Scientist: The target is a lipocalin-like domain-containing protein from Parabacteroides.

Target sequence: MKTNMGKVFTTLLCMMMCLSLYAQGFTPDMVVGLWNFSAPNAPYGYQEGTCQIKKTGENLSAVFTISGTEMTVKEIKKESNTYKCNFYVDGTYVSLIFKQEDKKQLVGKANAEGMVIPITFTKIIKAVQAR

Starting minibinder: SLSPKEAERIRKQQQELTYLYYMIKNDPKVQRLERKLKKAKSKKEKKRLKLLILKQVRKLLKKRLKKVKDKNFRKVVKLWLKMNRRRAKRIRAS

Predicted complex (target, then binder):
Amino acid sequence: MKTNMGKVFTTLLCMMMCLSLYAQGFTPDMVVGLWNFSAPNAPYGYQEGTCQIKKTGENLSAVFTISGTEMTVKEIKKESNTYKCNFYVDGTYVSLIFKQEDKKQLVGKANAEGMVIPITFTKIIKAVQAR
Amino acid sequence: SLSPKEAERIRKQQQELTYLYYMIKNDPKVQRLERKLKKAKSKKEKKRLKLLILKQVRKLLKKRLKKVKDKNFRKVVKLWLKMNRRRAKRIRAS
Repeated sequence: MKTNMGKVFTTLLCMMMCLSLYAQGFTPDMVVGLWNFSAPNAPYGYQEGTCQIKKTGENLSAVFTISGTEMTVKEIKKESNTYKCNFYVDGTYVSLIFKQEDKKQLVGKANAEGMVIPITFTKIIKAVQAR
Repeated sequence: SLSPKEAERIRKQQQELTYLYYMIKNDPKVQRLERKLKKAKSKKEKKRLKLLILKQVRKLLKKRLKKVKDKNFRKVVKLWLKMNRRRAKRIRAS
């Protein structure tokens, strides 16, 4: 009975520790991977392409590809469930904010010189080179 | 937070973005060139067609710029022209 009470306490403590580790180990790294993006309201020639998001240590980064041209995003900052970054697209400064909608979709907004452009990302299930 | 003045600016810019999208999408020459691009097989032909489309889009943007007076609409068209020229330069160099 002391043994039973000790086992119950130990079991509950282990469950709380597992829940804590699960919460800490549940990383938002689901944004890592290769994505198709769509931004119909962007300037012509920038309306679609791919985005490869990578994590190196604690740092998230990305490479956008439009018609074979790569644009590097050196750092993506996560704040709660929102991701933010800034980068240049052919010399135009762009601020991007997005969130994960589900396993296969990100949704966000790009800001180019004060113009807000909706953007969506769809996960590429098979690794396909950007055209 | 958005002031009423910023909200109006954003609304006008979104209106112009929508106008430009349909202006380009509905242009018969852009449509014809896009169909050719979808059928193109060589990298050289795709490059040529992409540049032709960007040229036609630039023509449409210049025409729009002559008609618009509103400061917010003009800012959108000018940015789109700048990005069009930069995209064309990048494609030529690739």

Colleague: All structures and binding changes here are computational predictions, not measurements.

Scientist: Would L79K, in the binder's helix 4, tighten or loosen the predicted grip?

Colleague: Neither, likely. Leucine rests against target E113 and M115. Lysine still reaches M115 and hydrogen-bonds to the E113 backbone, apparently an even trade. We keep leucine.

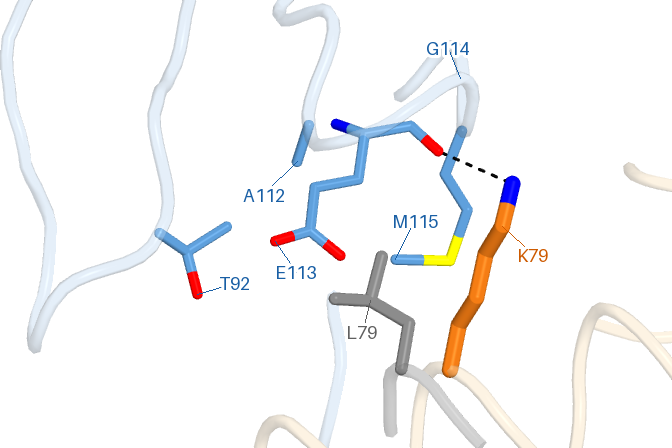
L79K near target E113 and M115, with the old side chain gray, the new one orange and target residues blue. The close-ups each come from a single predicted structure, whose polar contacts are dashed; the text follows the consensus of the predictions, so the two can differ.

Scientist: Would R9M, in helix 1, bind better or worse than the start?

Colleague: About the same, by prediction. Arginine hydrogen-bonds to the backbone of target G114, while methionine finds no lasting partner. That bond seems dispensable, though R9 stays.

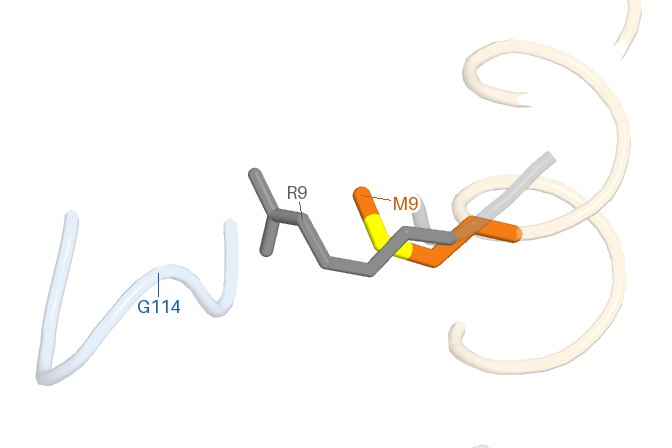
R9M beside target G114.

Scientist: Claim: K75M, in helix 4, improves predicted binding. Agree or disagree?

Colleague: Disagree; it's about equal. Either side chain only grazes target E113, so we keep lysine.

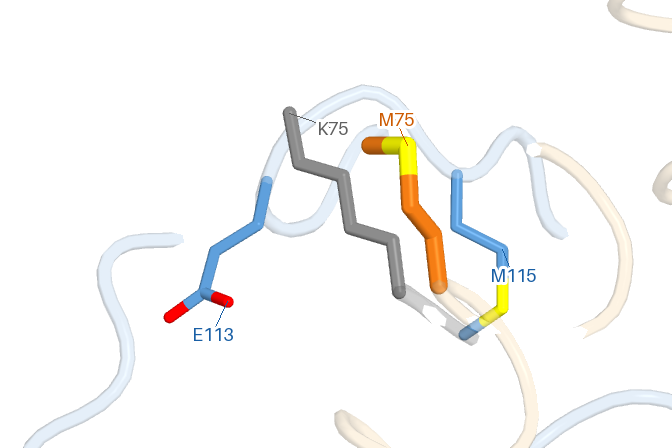
K75M with target E113 and M115.

Scientist: Would R87L, in helix 4, tighten or loosen the grip?

Colleague: Tighten it greatly, the model predicts. Arginine lies against target Y46, hydrogen-bonds to T69 and the I66 backbone, and forms a salt bridge with D90. Leucine gives up those polar links and sits against G45 and Y46. Meanwhile, binder L54 meets target Y44, and binder R90 gains hydrogen bonds to the backbone of target I66 and S67. Removing arginine's broad charged tip may allow a closer fit and make room for its neighbor R90. This variant becomes the best design so far.

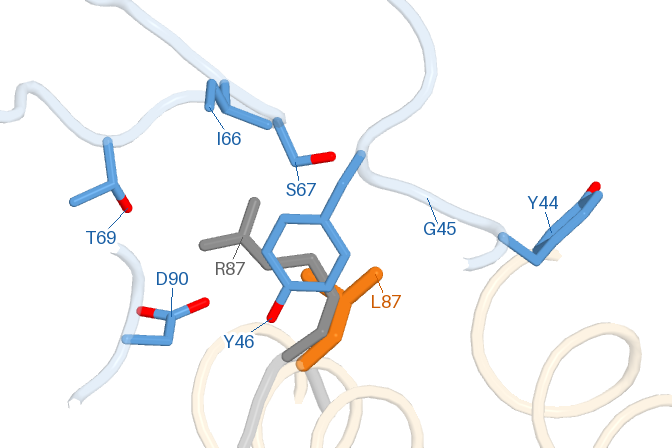
R87L among target G45, Y46, I66, T69 and D90.

Scientist: With L87 in place, would L79F bind better or worse?

Colleague: Better, in the prediction. In this design, the leucine at 79 contacts only target M115. Phenylalanine keeps that contact and extends to P43, T92 and E113, so its broad ring probably fills space that leucine leaves open. Binder Y21 also picks up target Q47, and binder K75 meets target M115, although binder M83 loses its backbone hydrogen bond to target Y46. We carry L79F forward with R87L.

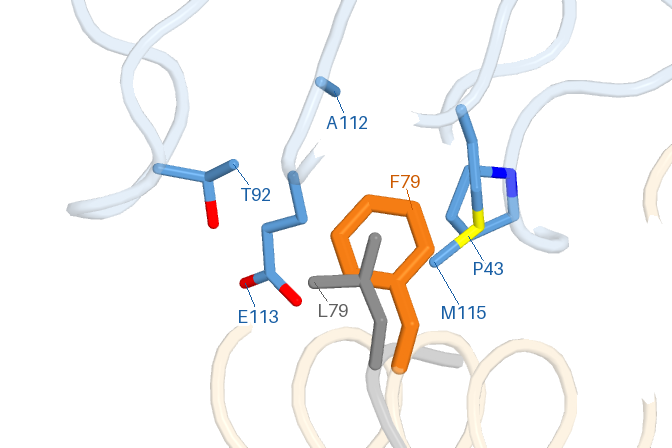
L79F with target P43, T92, E113 and M115.

Scientist: Claim: L87K binds better than the best design so far. Agree or disagree?

Colleague: Disagree; they are predicted to be about equal. Lysine preserves the packing against target G45 and Y46, adding hydrogen bonds to S67 and the G45 backbone, while binder R90 loses its packing against target D90. Since lysine is also positive, the R87L gain probably reflects shape more than removal of charge. Leucine stays.

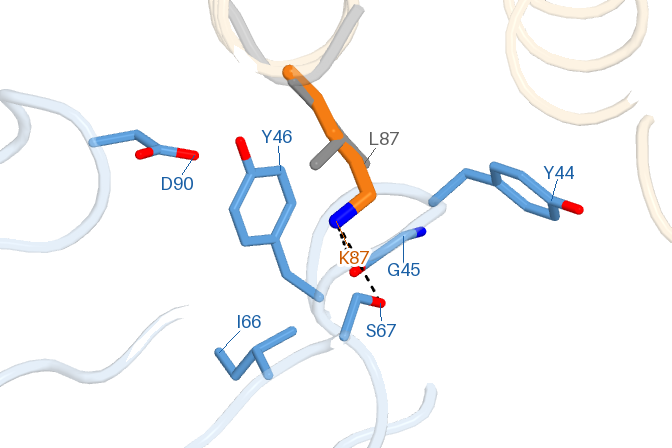
L87K near target G45, Y46 and S67.

Scientist: Would T18I, in helix 1, tighten or loosen the modelled grip?

Colleague: Probably neither. Threonine only brushes target N41, and the greasier isoleucine does no more. We keep threonine.

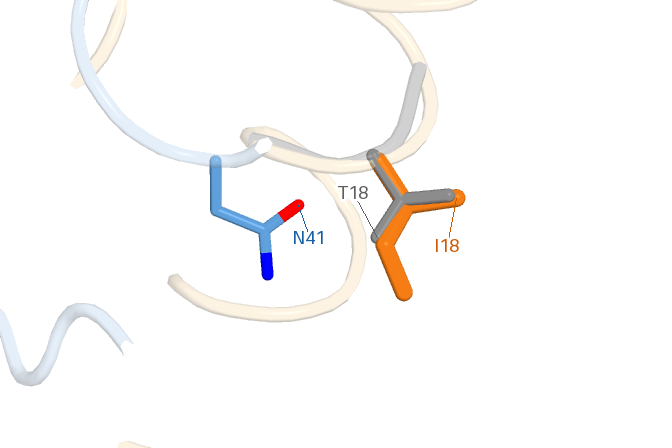
T18I beside target N41.

Scientist: Would P28K, in helix 2, bind better or worse?

Colleague: Expect about the same. Neither residue has a stable contact with the target, and proline remains.

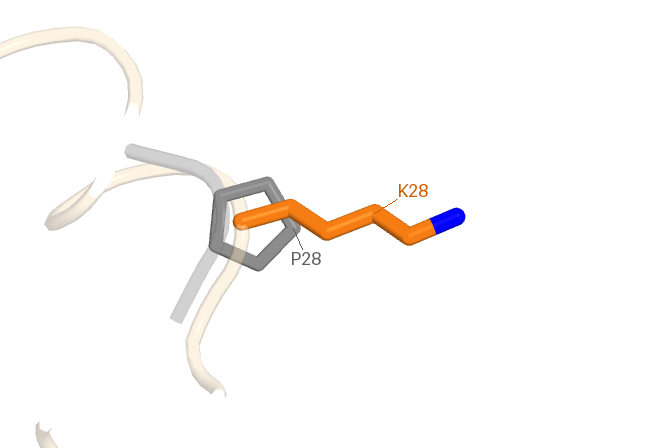
P28K, with no target residue near enough to draw.

Scientist: Claim: E34M, also in helix 2, strengthens predicted binding. Agree?

Colleague: No, it's roughly level. Glutamate hydrogen-bonds to target Y44, which methionine hardly reaches. The binder's nonpolar residues around that tyrosine may be enough to hold it. E34 stays.

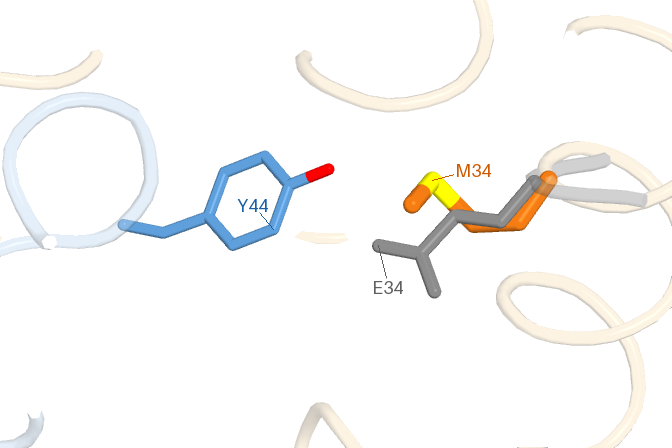
E34M beside target Y44.

Scientist: Would R90K, in helix 4, tighten or loosen the hold?

Colleague: Neither, according to the model. Lysine loses arginine's hydrogen bond to the target S67 backbone but retains the T69 hydrogen bond, the D90 salt bridge and the packing against both. Either long, positive side chain seems to serve, and we keep arginine.

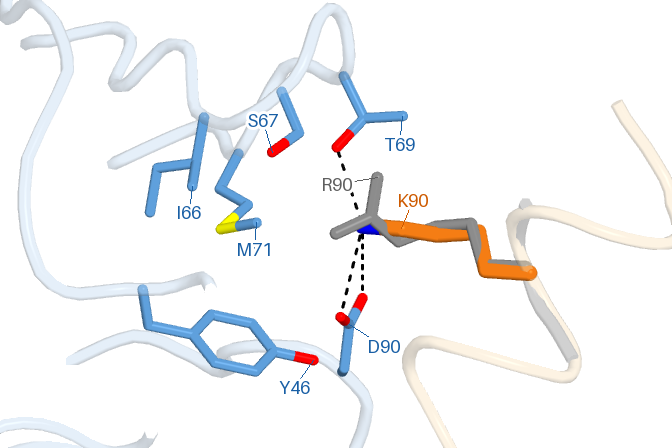
R90K with target S67, T69 and D90.

Scientist: Would R86K, one turn away, bind better or worse?

Colleague: Predicted binding is about the same. Both residues lie against target D90 and hydrogen-bond to its backbone, but lysine lacks arginine's bond to T92. Binder F79 also trades target T92 for A112. The shared D90 contact may suffice. R86 stays.

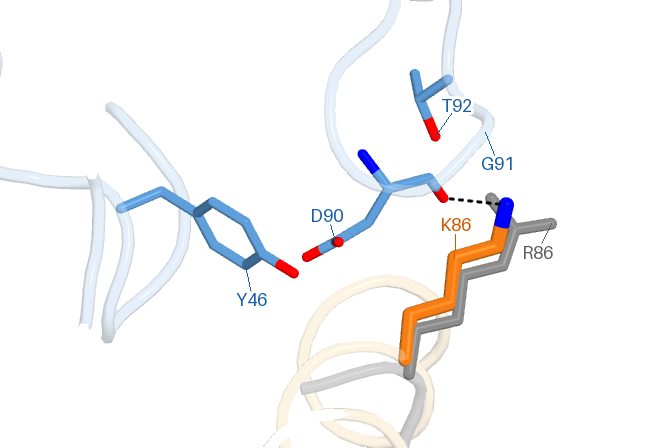
R86K near target D90, G91 and T92.

Scientist: Claim: Q14H, in helix 1, makes a better binder. Agree or disagree?

Colleague: Disagree; the prediction hardly moves. Glutamine skims target V116, whereas histidine hydrogen-bonds to target N41, and binder M83 regains its backbone bond to target Y46. The contacts don't explain why these additions bring no benefit. We keep glutamine.

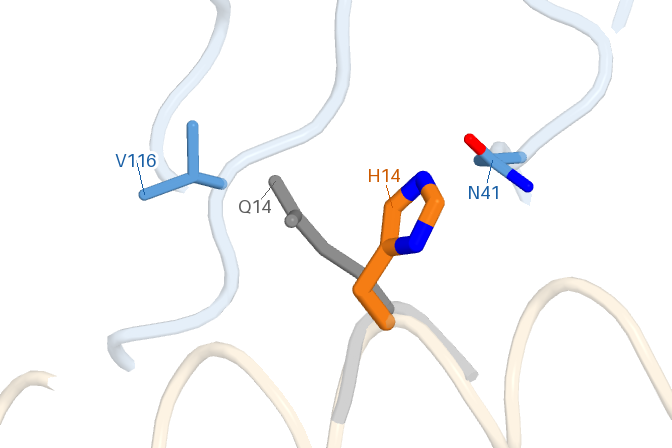
Q14H with target N41 and V116.

Scientist: Would W80H, in helix 4, tighten or loosen the predicted grip?

Colleague: Likely neither. Tryptophan covers target A42 and P43, and the smaller histidine only P43. Binder E34 gains packing against target Y44, binder Y21 loses target Q47, and binder F79 swaps target T92 for A112. A ring against the proline may be sufficient, though W80 stays.

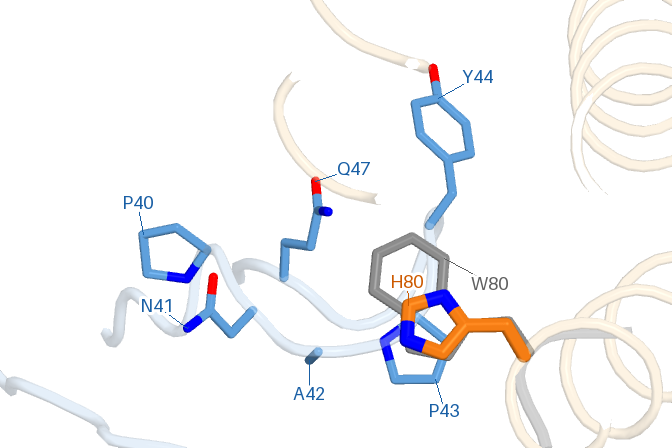
W80H near target A42, P43 and Y44.

Scientist: Back in helix 1, would Q14R bind better or worse?

Colleague: About the same, as modelled. Arginine replaces a glancing contact with target V116 by packing against P118. As with histidine, a new partner brings no clear advantage, so glutamine remains.

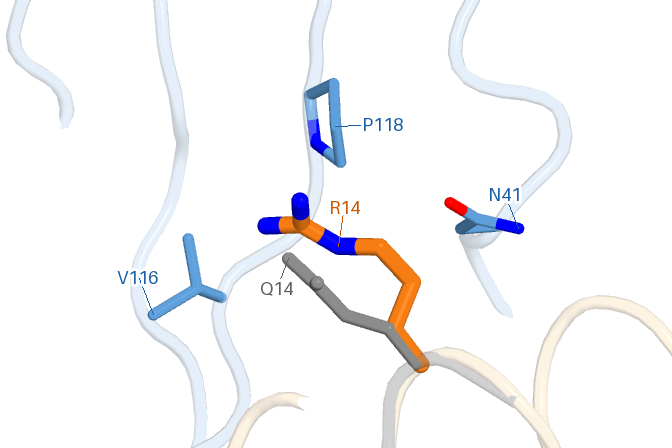
Q14R with target N41, V116 and P118.

Scientist: Claim: Y21I, in the same helix, raises predicted affinity. Agree or disagree?

Colleague: Disagree; it's comparable. Tyrosine leans on target P40 and Q47, and isoleucine on N41. Binder W80 gains target Y44, and binder M83 recovers its backbone bond to target Y46. However, binder R9 loses its bond to target G114, and binder K75 slips off target M115. These shifts may cancel out. We keep tyrosine.

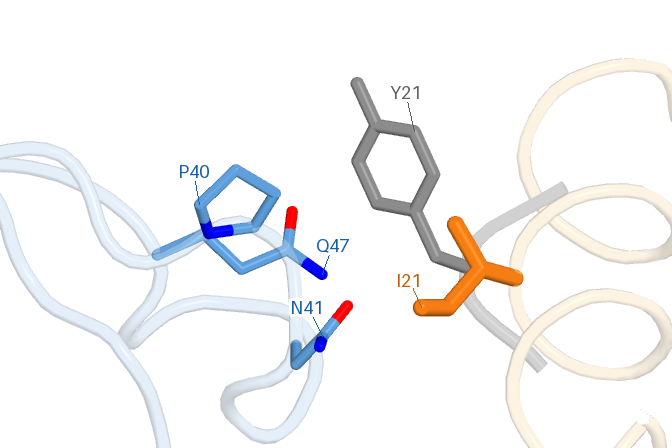
Y21I among target P40, N41 and Q47.

Scientist: Would F79N, in helix 4, tighten or loosen the grip?

Colleague: Loosen it, the model predicts. Phenylalanine spans target P43, T92, E113 and M115, but the small, polar asparagine holds only M115. Binder K75 also loses its packing there. Binder Q13 gains contact with target M115 and hydrogen bonds to the G114 and V116 backbone, apparently without making up the loss. That supports the idea that this site favors a broad nonpolar surface. F79 stays.

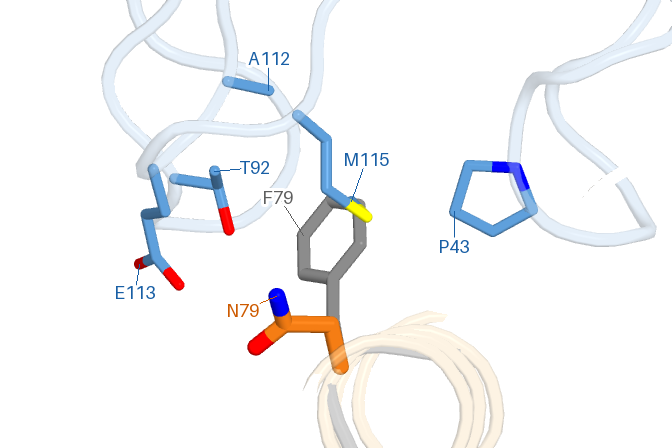
F79N with target P43, T92, E113 and M115.

Scientist: Would V30I, in helix 2, bind better or worse?

Colleague: Neither is expected. Valine is just within reach of target Y44, and isoleucine, though larger, makes no persistent contact. We keep valine.

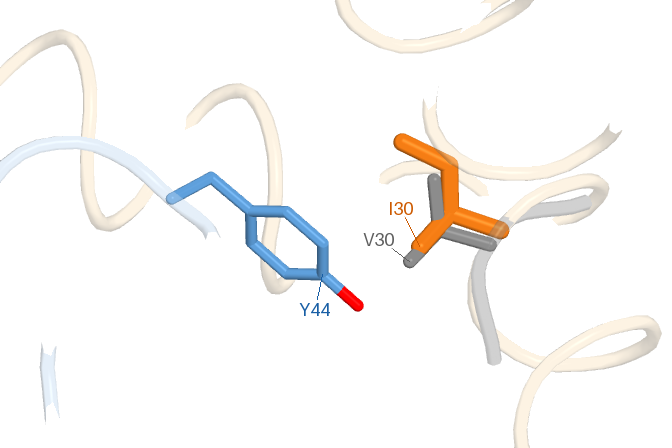
V30I near target Y44.

Scientist: Claim: K75Y, in helix 4, beats the best design so far. Agree or disagree?

Colleague: Disagree; computed binding is about equal. Both residues hydrogen-bond to the target E113 backbone and rest against M115, so tyrosine seems to repeat lysine's job. K75 stays.

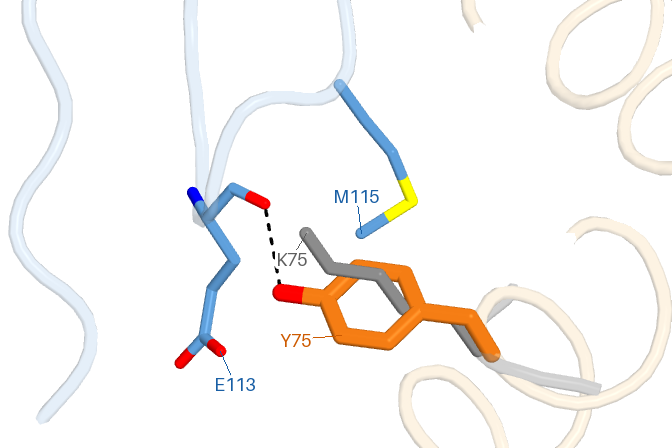
K75Y beside target E113 and M115.

Scientist: Which design comes out best overall?

Colleague: The one carrying R87L and L79F. It is predicted to bind far better than the start, and its interface is modelled with confidence.

Its sequence: SLSPKEAERIRKQQQELTYLYYMIKNDPKVQRLERKLKKAKSKKEKKRLKLLILKQVRKLLKKRLKKVKDKNFRKVVKFWLKMNRRLAKRIRAS

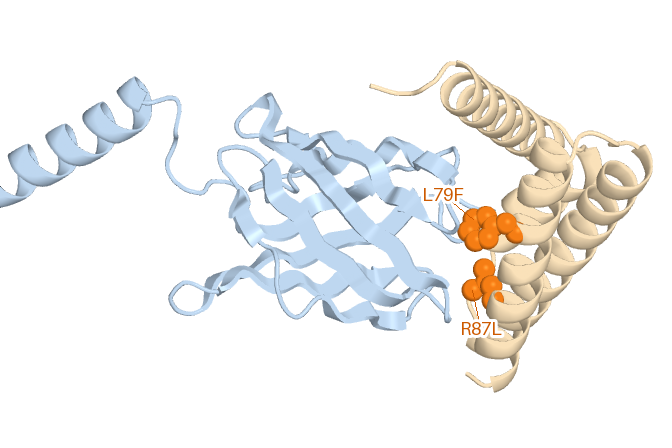
The final complex, with the target pale blue, the binder pale orange, and the side chains changed by L79F and R87L as orange spheres.

Scientist: So what does this target want from a binder?

Colleague: The predictions favor an interface carried mainly by helix 4. Binder position 79 does best with a large aromatic side chain spanning target P43, T92, E113 and M115. Position 87 suits leucine or lysine, fitted against target G45 and Y46. Between them, binder W80 and M83 cover target P43, and histidine also serves at 80.

Around that core, the binder's nonpolar I24, I53, L54 and V57 surround target Y44, and binder K82 pairs with target E113, though no variant tests those positions. Binder positions 86 and 90 each accept arginine or lysine beside target D90. The changes tried in helices 1 and 2 make little difference.

The predictions argue against arginine at 87 and against shrinking the ring at 79 to leucine or asparagine. At these positions, they appear to favor a good fit over extra hydrogen bonds.